# Mutating a minibinder against a thioredoxin-like fold protein

The target was a thioredoxin-like fold domain-containing protein from Chloroflexota: MRIQIVGAGCPACRNLEKDVRTWLAQQQVEAQVERVDDWVEIMTLGLLALPGLLIDGKLVLTGYPPKSKLDKTLHEACGIGTSWNNR

The starting design was an 81-residue helical minibinder: SEIKKEAKELKEKAEKALDEGKAEEKLEELEKEAEELLEKFAKEKGEEKLVKLFKEYMKKIDSAENKIQMITLLSAYIINS

In silico complex, binder last:
Amino acid sequence: MRIQIVGAGCPACRNLEKDVRTWLAQQQVEAQVERVDDWVEIMTLGLLALPGLLIDGKLVLTGYPPKSKLDKTLHEACGIGTSWNNR
Amino acid sequence: SEIKKEAKELKEKAEKALDEGKAEEKLEELEKEAEELLEKFAKEKGEEKLVKLFKEYMKKIDSAENKIQMITLLSAYIINS
Repeated sequence: MRIQIVGAGCPACRNLEKDVRTWLAQQQVEAQVERVDDWVEIMTLGLLALPGLLIDGKLVLTGYPPKSKLDKTLHEACGIGTSWNNR
Repeated sequence: SEIKKEAKELKEKAEKALDEGKAEEKLEELEKEAEELLEKFAKEKGEEKLVKLFKEYMKKIDSAENKIQMITLLSAYIINS
């Protein structure tokens, strides 16, 4: 699983990266986490809000989401989160 | 380089404005500084198309906070070039 955090270290970008890495550690999910801070590449993606979150090349979030939305998005995108029927 | 030093200073100003919640207050100043810096960088690298691309992209963004985040990205691009 490849996770890309789009942004250049703004507070929202740092908080999103921190939350994603925390979720991965808590769930014991191995993922390649990488920063995308090349604005030419970002323009190619067409993002109008930052930070951005891509999972396996698919844009799943823009902006800094509430923790519950981020958690739900990561679970759904990983597929393994569906085993969390009971929480 | 001197342009990279200017980019680092601009990035710090932009990040501070976001951290302090002063995006709308600081946007005009920061956007002007970003345009001037990009003009210097683009001329030095022979990539003057970047100035037009930046201006067009900024017009599409509708919040001061997101615009300043793009300024941070531009600064990082120049720093890493």

The target site comprised the stretch from Gly7 to Arg14, Asp37 and a hydrophobic helical face (Trp39, Val40, Ile42, Met43), and a loop from Gly46 to Pro51. All structures and binding effects described here, however plausible, were computed rather than measured.

Each design was made from the running best and compared with it. Residues belong to the binder unless assigned to the target.

## Design 1: p.Lys11Met + p.Met70Ile

Lys11 lay in helix 1 and Met70 in helix 4, their contacts unknown because the starting design could not be placed reliably on the target. In the presence of these mutations, predicted binding appeared essentially unaffected, and neither was kept. Ile70 rested against target Leu50, while Met11 found no lasting partner.

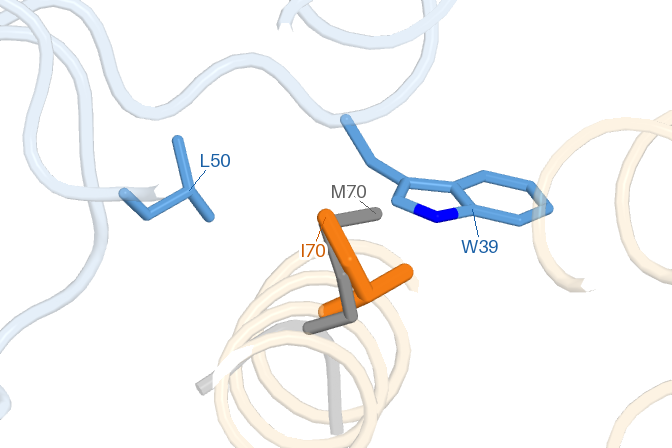
Mutation p.Met70Ile is shown with the old side chain in gray, the new in orange, and target Trp39 and Leu50 in blue. In every panel, a dashed line is a polar contact in that particular model; the discussion ignores those that don't recur across predictions.

## Design 2: p.Leu50Asn + p.Gln69Ser

Binder Leu50 (helix 3) and Gln69 (helix 4) likewise had no assignable contacts. In this variant, predicted recognition of the target was about equal to that of the running best, which stayed in place. The binding mode remained uncertain, allowing no structural explanation.

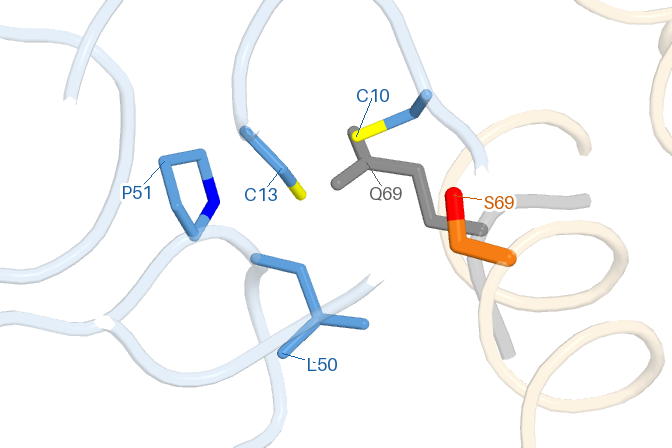
Mutation p.Gln69Ser is shown with target Cys10, Cys13, Leu50 and Pro51.

## Design 3: p.Asn66Ser + p.Leu74Ala

Asn66 and Leu74, helix 4 residues without known partners, were both shortened. Predicted affinity for the target improved, and the pair was carried forward. Ser66 packed against target Ala49 and hydrogen-bonded to the backbone of target Leu50, while Ala74 met target Trp39. Smaller side chains may have let the helix approach more closely, though neither mutation was tested alone.

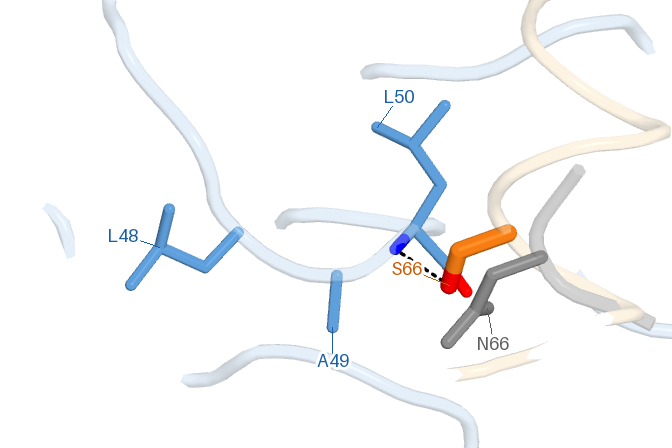
Mutation p.Asn66Ser is shown with target Leu48, Ala49 and Leu50.

## Design 4: p.Leu38Tyr + p.Leu50Gln

Leu38 (helix 2) had touched target Trp39, and binder Leu50 had covered target Trp39, Val40 and Met43. With both replaced, the running best remained the better predicted binder. Tyr38 made no persistent contact, Gln50 reached only target Trp39, and Tyr77 lost target Val40. The leucines probably suited this nonpolar face better than bulkier or more polar residues.

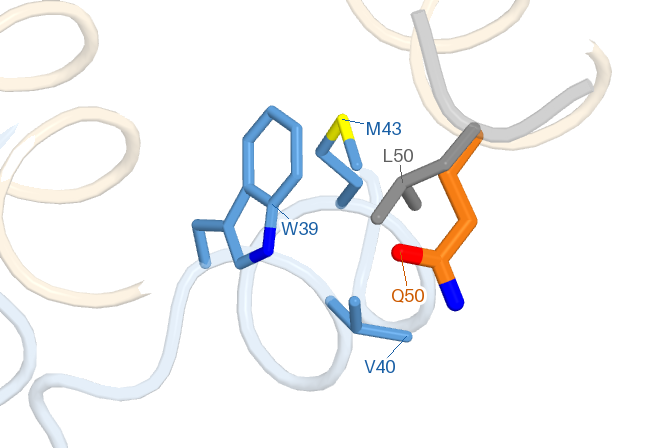
Mutation p.Leu50Gln is shown with target Trp39, Val40 and Met43.

## Design 5: p.Phe54Ile

Phe54, in helix 3, had lain against target Trp39 and Met43. In the presence of isoleucine, predicted binding appeared diminished, and the mutation was dropped. Ile54 kept both partners, but its neighbors' contacts shifted: Leu38 and binder Leu50 left target Trp39, while Tyr57 and Met70 gained it. The branched side chain may have encouraged less favorable packing around the indole ring.

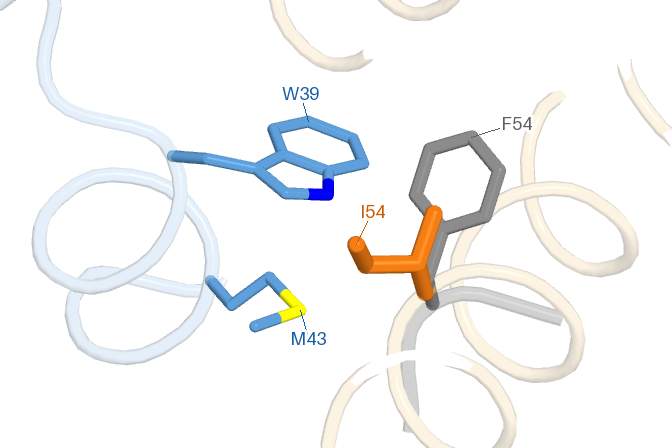
Mutation p.Phe54Ile is shown with target Trp39 and Met43.

## Design 6: p.Phe54His

The same phenylalanine, beside target Trp39 and Met43, next became histidine. In this variant, predicted recognition was greatly improved, making it the running best. His54 gave up target Met43 but both packed against and hydrogen-bonded to target Trp39. Elsewhere, Gln69 gained a hydrogen bond to the backbone of target Ala8. Histidine probably helped by preserving a flat ring, which isoleucine lacked, while adding a polar bond that phenylalanine could not make.

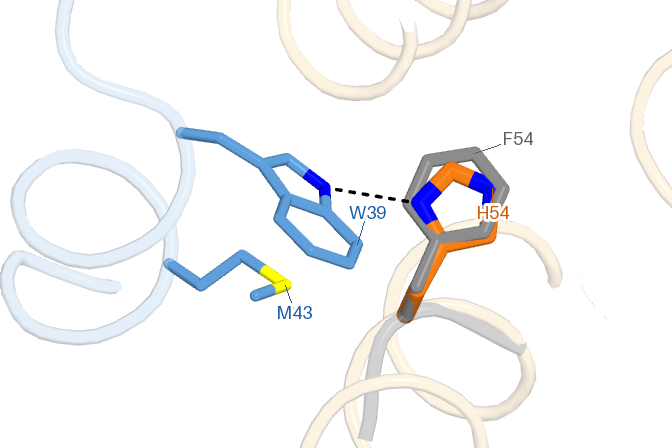
Mutation p.Phe54His is shown with target Trp39 and Met43.

## Design 7: p.Tyr57Leu + p.Leu73Ile

Tyr57 (helix 3) had touched target Met43, Gly46 and Leu47, hydrogen-bonding to the backbone of the last. Leu73 (helix 4) had sat among target Ala8, Asp37, Trp39 and Ile42. Predicted affinity was roughly maintained, and the running best stood. Leu57 retained target Met43, and Ile73 retained target Trp39 and Ile42. New packing by binder Leu50 and Ile61 may have offset the contacts lost around target Ala8.

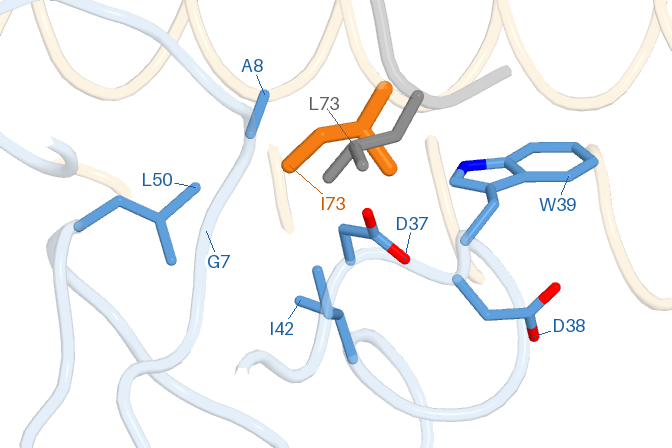
Mutation p.Leu73Ile is shown with target Ala8, Asp37, Trp39 and Ile42.

## Design 8: p.Met70Leu + p.Leu73Lys

Met70 had bridged target Met43 and Leu50, while Leu73 had nestled beside target Ala8, Asp37, Trp39 and Ile42. Against this variant, the running best remained by far the better predicted binder. Both new residues touched only target Trp39, and Ser66 and Gln69 each lost a hydrogen bond to the target backbone. Burying lysine's charge was a likely cost, although Leu70 could have contributed.

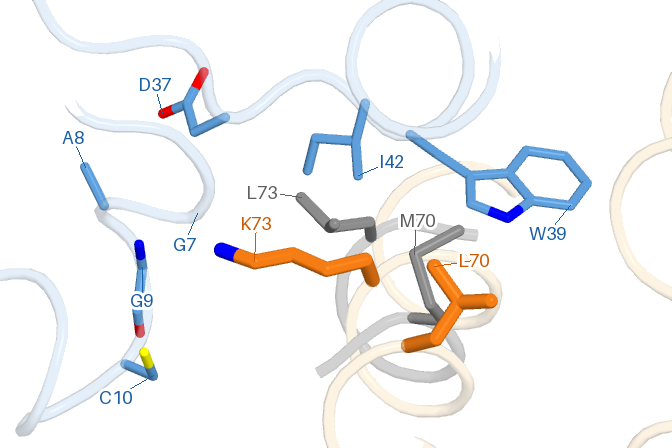
Mutations p.Met70Leu + p.Leu73Lys are shown with target Ala8, Asp37, Trp39 and Ile42.

## Design 9: p.Ile61Ala + p.Tyr77Arg

Ile61, in a loop, had grazed target Leu48, and Tyr77, in helix 4, had covered target Trp39 and Val40. In the presence of these mutations, predicted binding appeared diminished, so both were discarded. Ala61 still brushed target Leu48, Arg77 kept only target Trp39, and Tyr57 lost its backbone hydrogen bond and some packing. A flexible, charged residue at 77 may have suited the hydrophobic face less than a ring did.

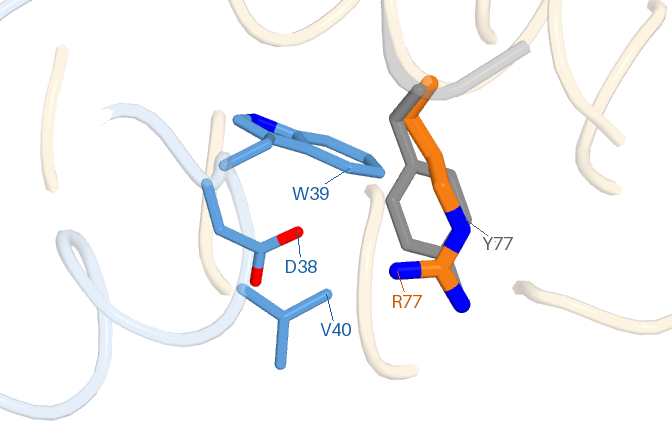
Mutation p.Tyr77Arg is shown with target Asp38, Trp39 and Val40.

## Design 10: p.Tyr57Trp + p.Ile61Trp

Tyr57 had spanned target Met43, Gly46 and Leu47, whereas Ile61 had scarcely reached target Leu48. In the double-tryptophan variant, predicted recognition was poorer than in the running best, which was retained. Trp57 kept those partners and hydrogen-bonded to the backbone of target Met43. Trp61 bonded to the backbone of target Leu47 and packed along that loop. These richer contacts did not explain the decline.

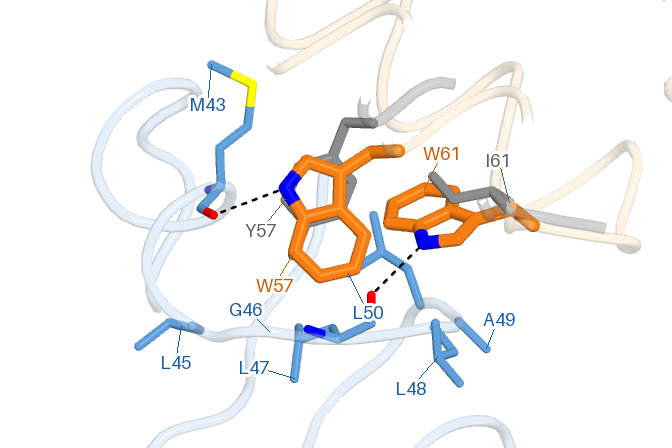
Mutations p.Tyr57Trp + p.Ile61Trp are shown with target Met43, Gly46, Leu47, Leu48 and Leu50.

## Design 11: p.Gln69Met + p.Leu73Trp

Gln69 had touched target Cys10 and hydrogen-bonded to the backbones of target Ala8 and Leu50. Leu73, one turn away, had contacted target Ala8, Asp37, Trp39 and Ile42. Predicted affinity worsened sharply, and the pair was rejected. Met69 moved onto target Leu50, Pro51 and Tyr64, and Trp73 onto target Gly7, Trp39, Ile42 and Leu50. Losing the amide's bonds, adding bulk, or both probably pulled helix 4 from target Ala8, which Thr72 also left.

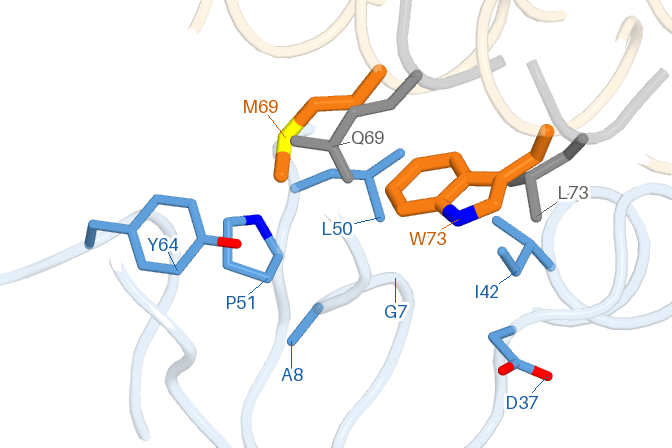
Mutations p.Gln69Met + p.Leu73Trp are shown with target Gly7, Ala8, Ile42, Leu50, Pro51 and Tyr64.

## Design 12: p.His54Ile + p.Gln69Trp

His54 had hydrogen-bonded to target Trp39, and Gln69 to target Ala8 and Leu50. With both replaced, the running best stayed much the better predicted binder. The variant could no longer be positioned reliably, perhaps because polar anchors on two helices were removed together.

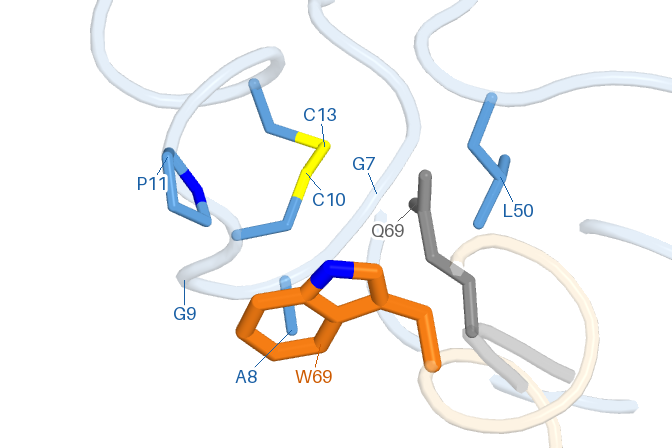
Mutation p.Gln69Trp is shown with target Ala8, Cys10 and Leu50.

## Design 13: p.Ile61Glu + p.Ala74Tyr

Ile61 had lightly touched target Leu48, and Ala74 had sat against target Trp39. In the presence of these mutations, predicted binding appeared greatly diminished, and neither was kept. No dependable complex emerged. Tyrosine may have crowded target Trp39, consistent with Design 3, but a charge beside target Leu48 could also have been responsible.

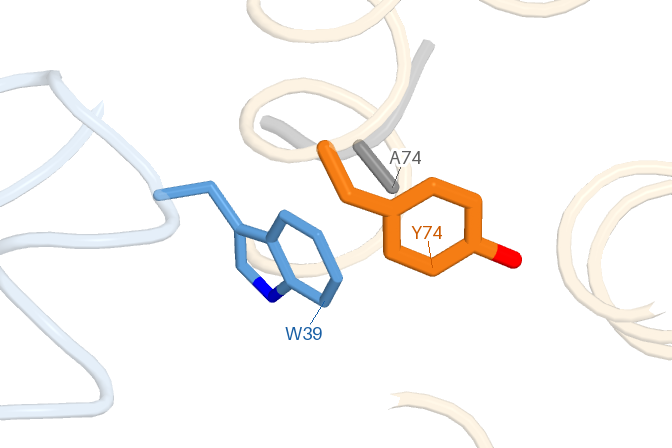
Mutation p.Ala74Tyr is shown with target Trp39.

## Design 14: p.Leu18Ser + p.Gln69Phe

Leu18 (helix 1) had rested on target Cys10, while Gln69 had linked target Ala8 and Leu50. In this variant, predicted recognition was poorer, and the running best was unchanged. Ser18 only skimmed target Pro11, Phe69 shifted to target Gly7 and Gly9, and Ser66 lost its backbone bond. Phenylalanine's inability to replace the amide's hydrogen bonds, along with reduced packing at 18, offered a likely explanation.

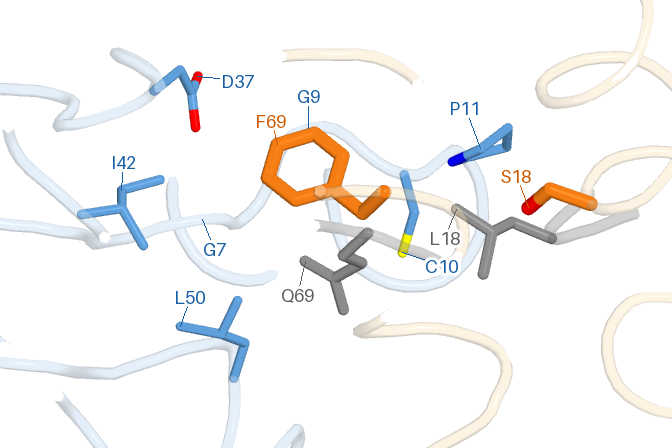
Mutations p.Leu18Ser + p.Gln69Phe are shown with target Gly7, Gly9, Cys10 and Pro11.

## Design 15: p.Asp19Glu + p.Tyr77His

Asp19 (helix 1) had only just reached target Pro11 and Arg14, while Tyr77 had contacted target Trp39 and Val40. Predicted affinity improved, and both mutations joined the running best. Glu19 packed against target Pro11 and formed a salt bridge with target Arg14, and His77 kept a ring on target Trp39. Glutamate's extra methylene plausibly supplied the necessary reach, although its effect was not isolated.

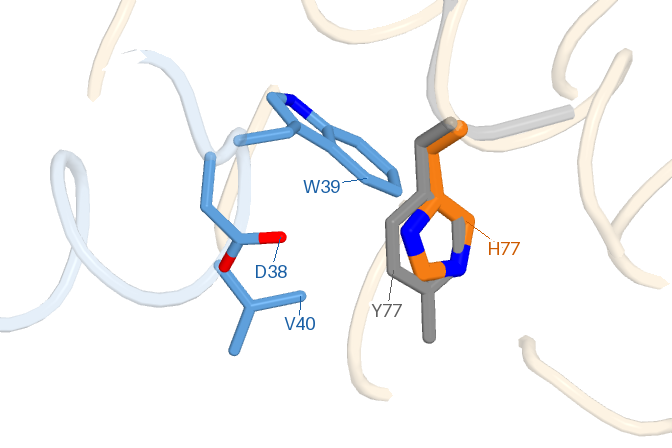
Mutation p.Tyr77His is shown with target Asp38, Trp39 and Val40.

## Design 16: p.Leu73Pro

Leu73, still among target Ala8, Asp37, Trp39 and Ile42, was now mutated alone. Against the proline variant, the running best remained the far better predicted binder. Pro73 kept all these partners except target Asp37, but Leu18 and Lys60 lost packing, and Gln69 lost its bond to target Ala8. Proline lacks a backbone amide hydrogen and probably distorted helix 4.

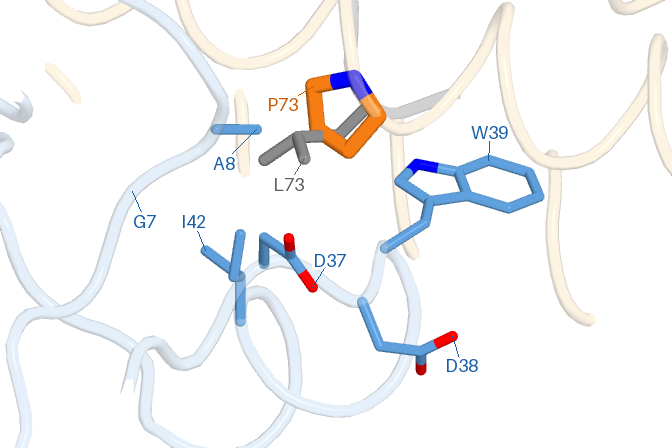
Mutation p.Leu73Pro is shown with target Ala8, Asp37, Trp39 and Ile42.

## Design 17: p.Tyr57Asn + p.Asp62Lys

Tyr57 had stretched across target Met43 and Gly46 to bond with target Leu47, and the loop residue Asp62 had grazed target Leu48. In the presence of these mutations, predicted binding appeared enhanced, and both were adopted. Asn57 packed against target Met43 and hydrogen-bonded to its backbone, while Lys62 stayed peripheral. A compact polar residue may have fitted better, since bulky Trp57 had bonded to the same backbone in a poorer design. The charge reversal at 62 could also have helped.

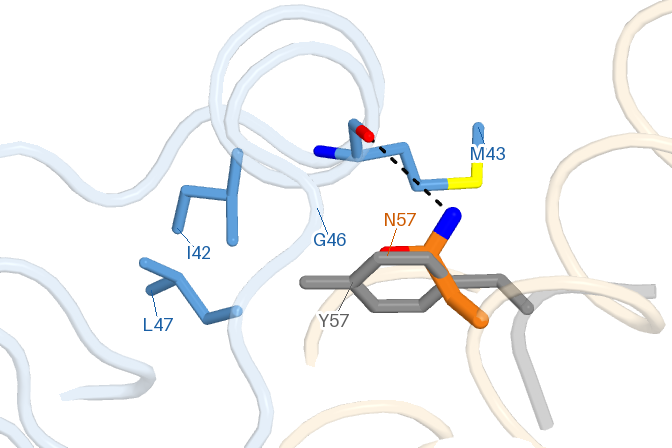
Mutation p.Tyr57Asn is shown with target Ile42, Met43, Gly46 and Leu47.

## Design 18: p.Leu18Met + p.Glu19Pro

Leu18 had touched target Cys10, and Glu19 had engaged target Pro11 and Arg14. In this variant, predicted recognition was poorer than in the running best, and the pair was dropped. Met18 preserved its contact, but Pro19 held none, and Lys60 left target Leu48. The missing salt bridge and strain in helix 1 were plausible causes.

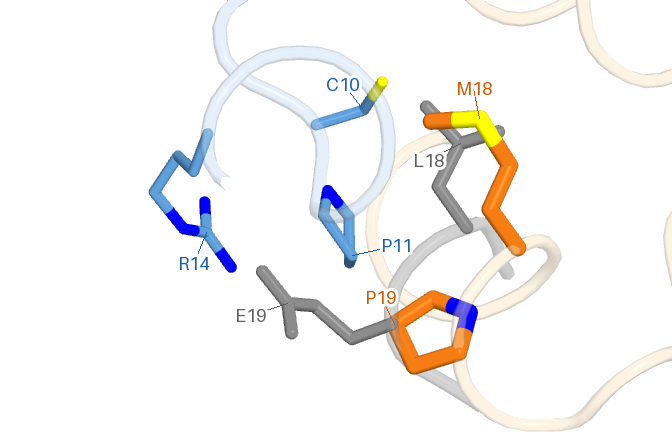
Mutations p.Leu18Met + p.Glu19Pro are shown with target Cys10, Pro11 and Arg14.

## What the predictions favored

Design 17 was the overall best, with a confidently modelled interface and far better predicted binding than the start. It carried p.Asp19Glu + p.Phe54His + p.Tyr57Asn + p.Asp62Lys + p.Asn66Ser + p.Leu74Ala + p.Tyr77His.

Its sequence was: SEIKKEAKELKEKAEKALEEGKAEEKLEELEKEAEELLEKFAKEKGEEKLVKLHKENMKKIKSAESKIQMITLASAHIINS

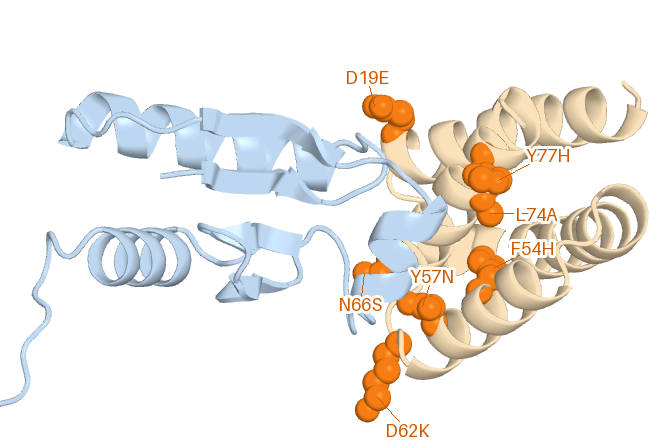
The final complex is shown with the target in pale blue, the binder in pale orange, and side chains differing from the start as orange spheres.

The predictions favored surrounding target Trp39 with hydrophobic residues (Leu38, Phe41, binder Leu50 and Leu73), a small residue at 74 and a ring at 77. Histidine at 54, able both to pack and to hydrogen-bond, gave the only gain traced to a single mutation.

Around this core, they favored modestly sized polar side chains bonding to the target backbone: Asn57 to target Met43, and Ser66 and Gln69 to target Leu50. At the edge, they favored a nonpolar residue at 18 against target Cys10 and a glutamate at 19 reaching target Arg14.

Although mostly from paired mutations, the predictions argued against proline in the contacting helices, isoleucine at 54, lysine at 73, arginine at 77, and hydrophobic replacements for Gln69. They also disfavored tryptophan at 57, 61 or 73 and tyrosine at 74, suggesting that this target preferred a close fit with well-placed hydrogen bonds to added bulk.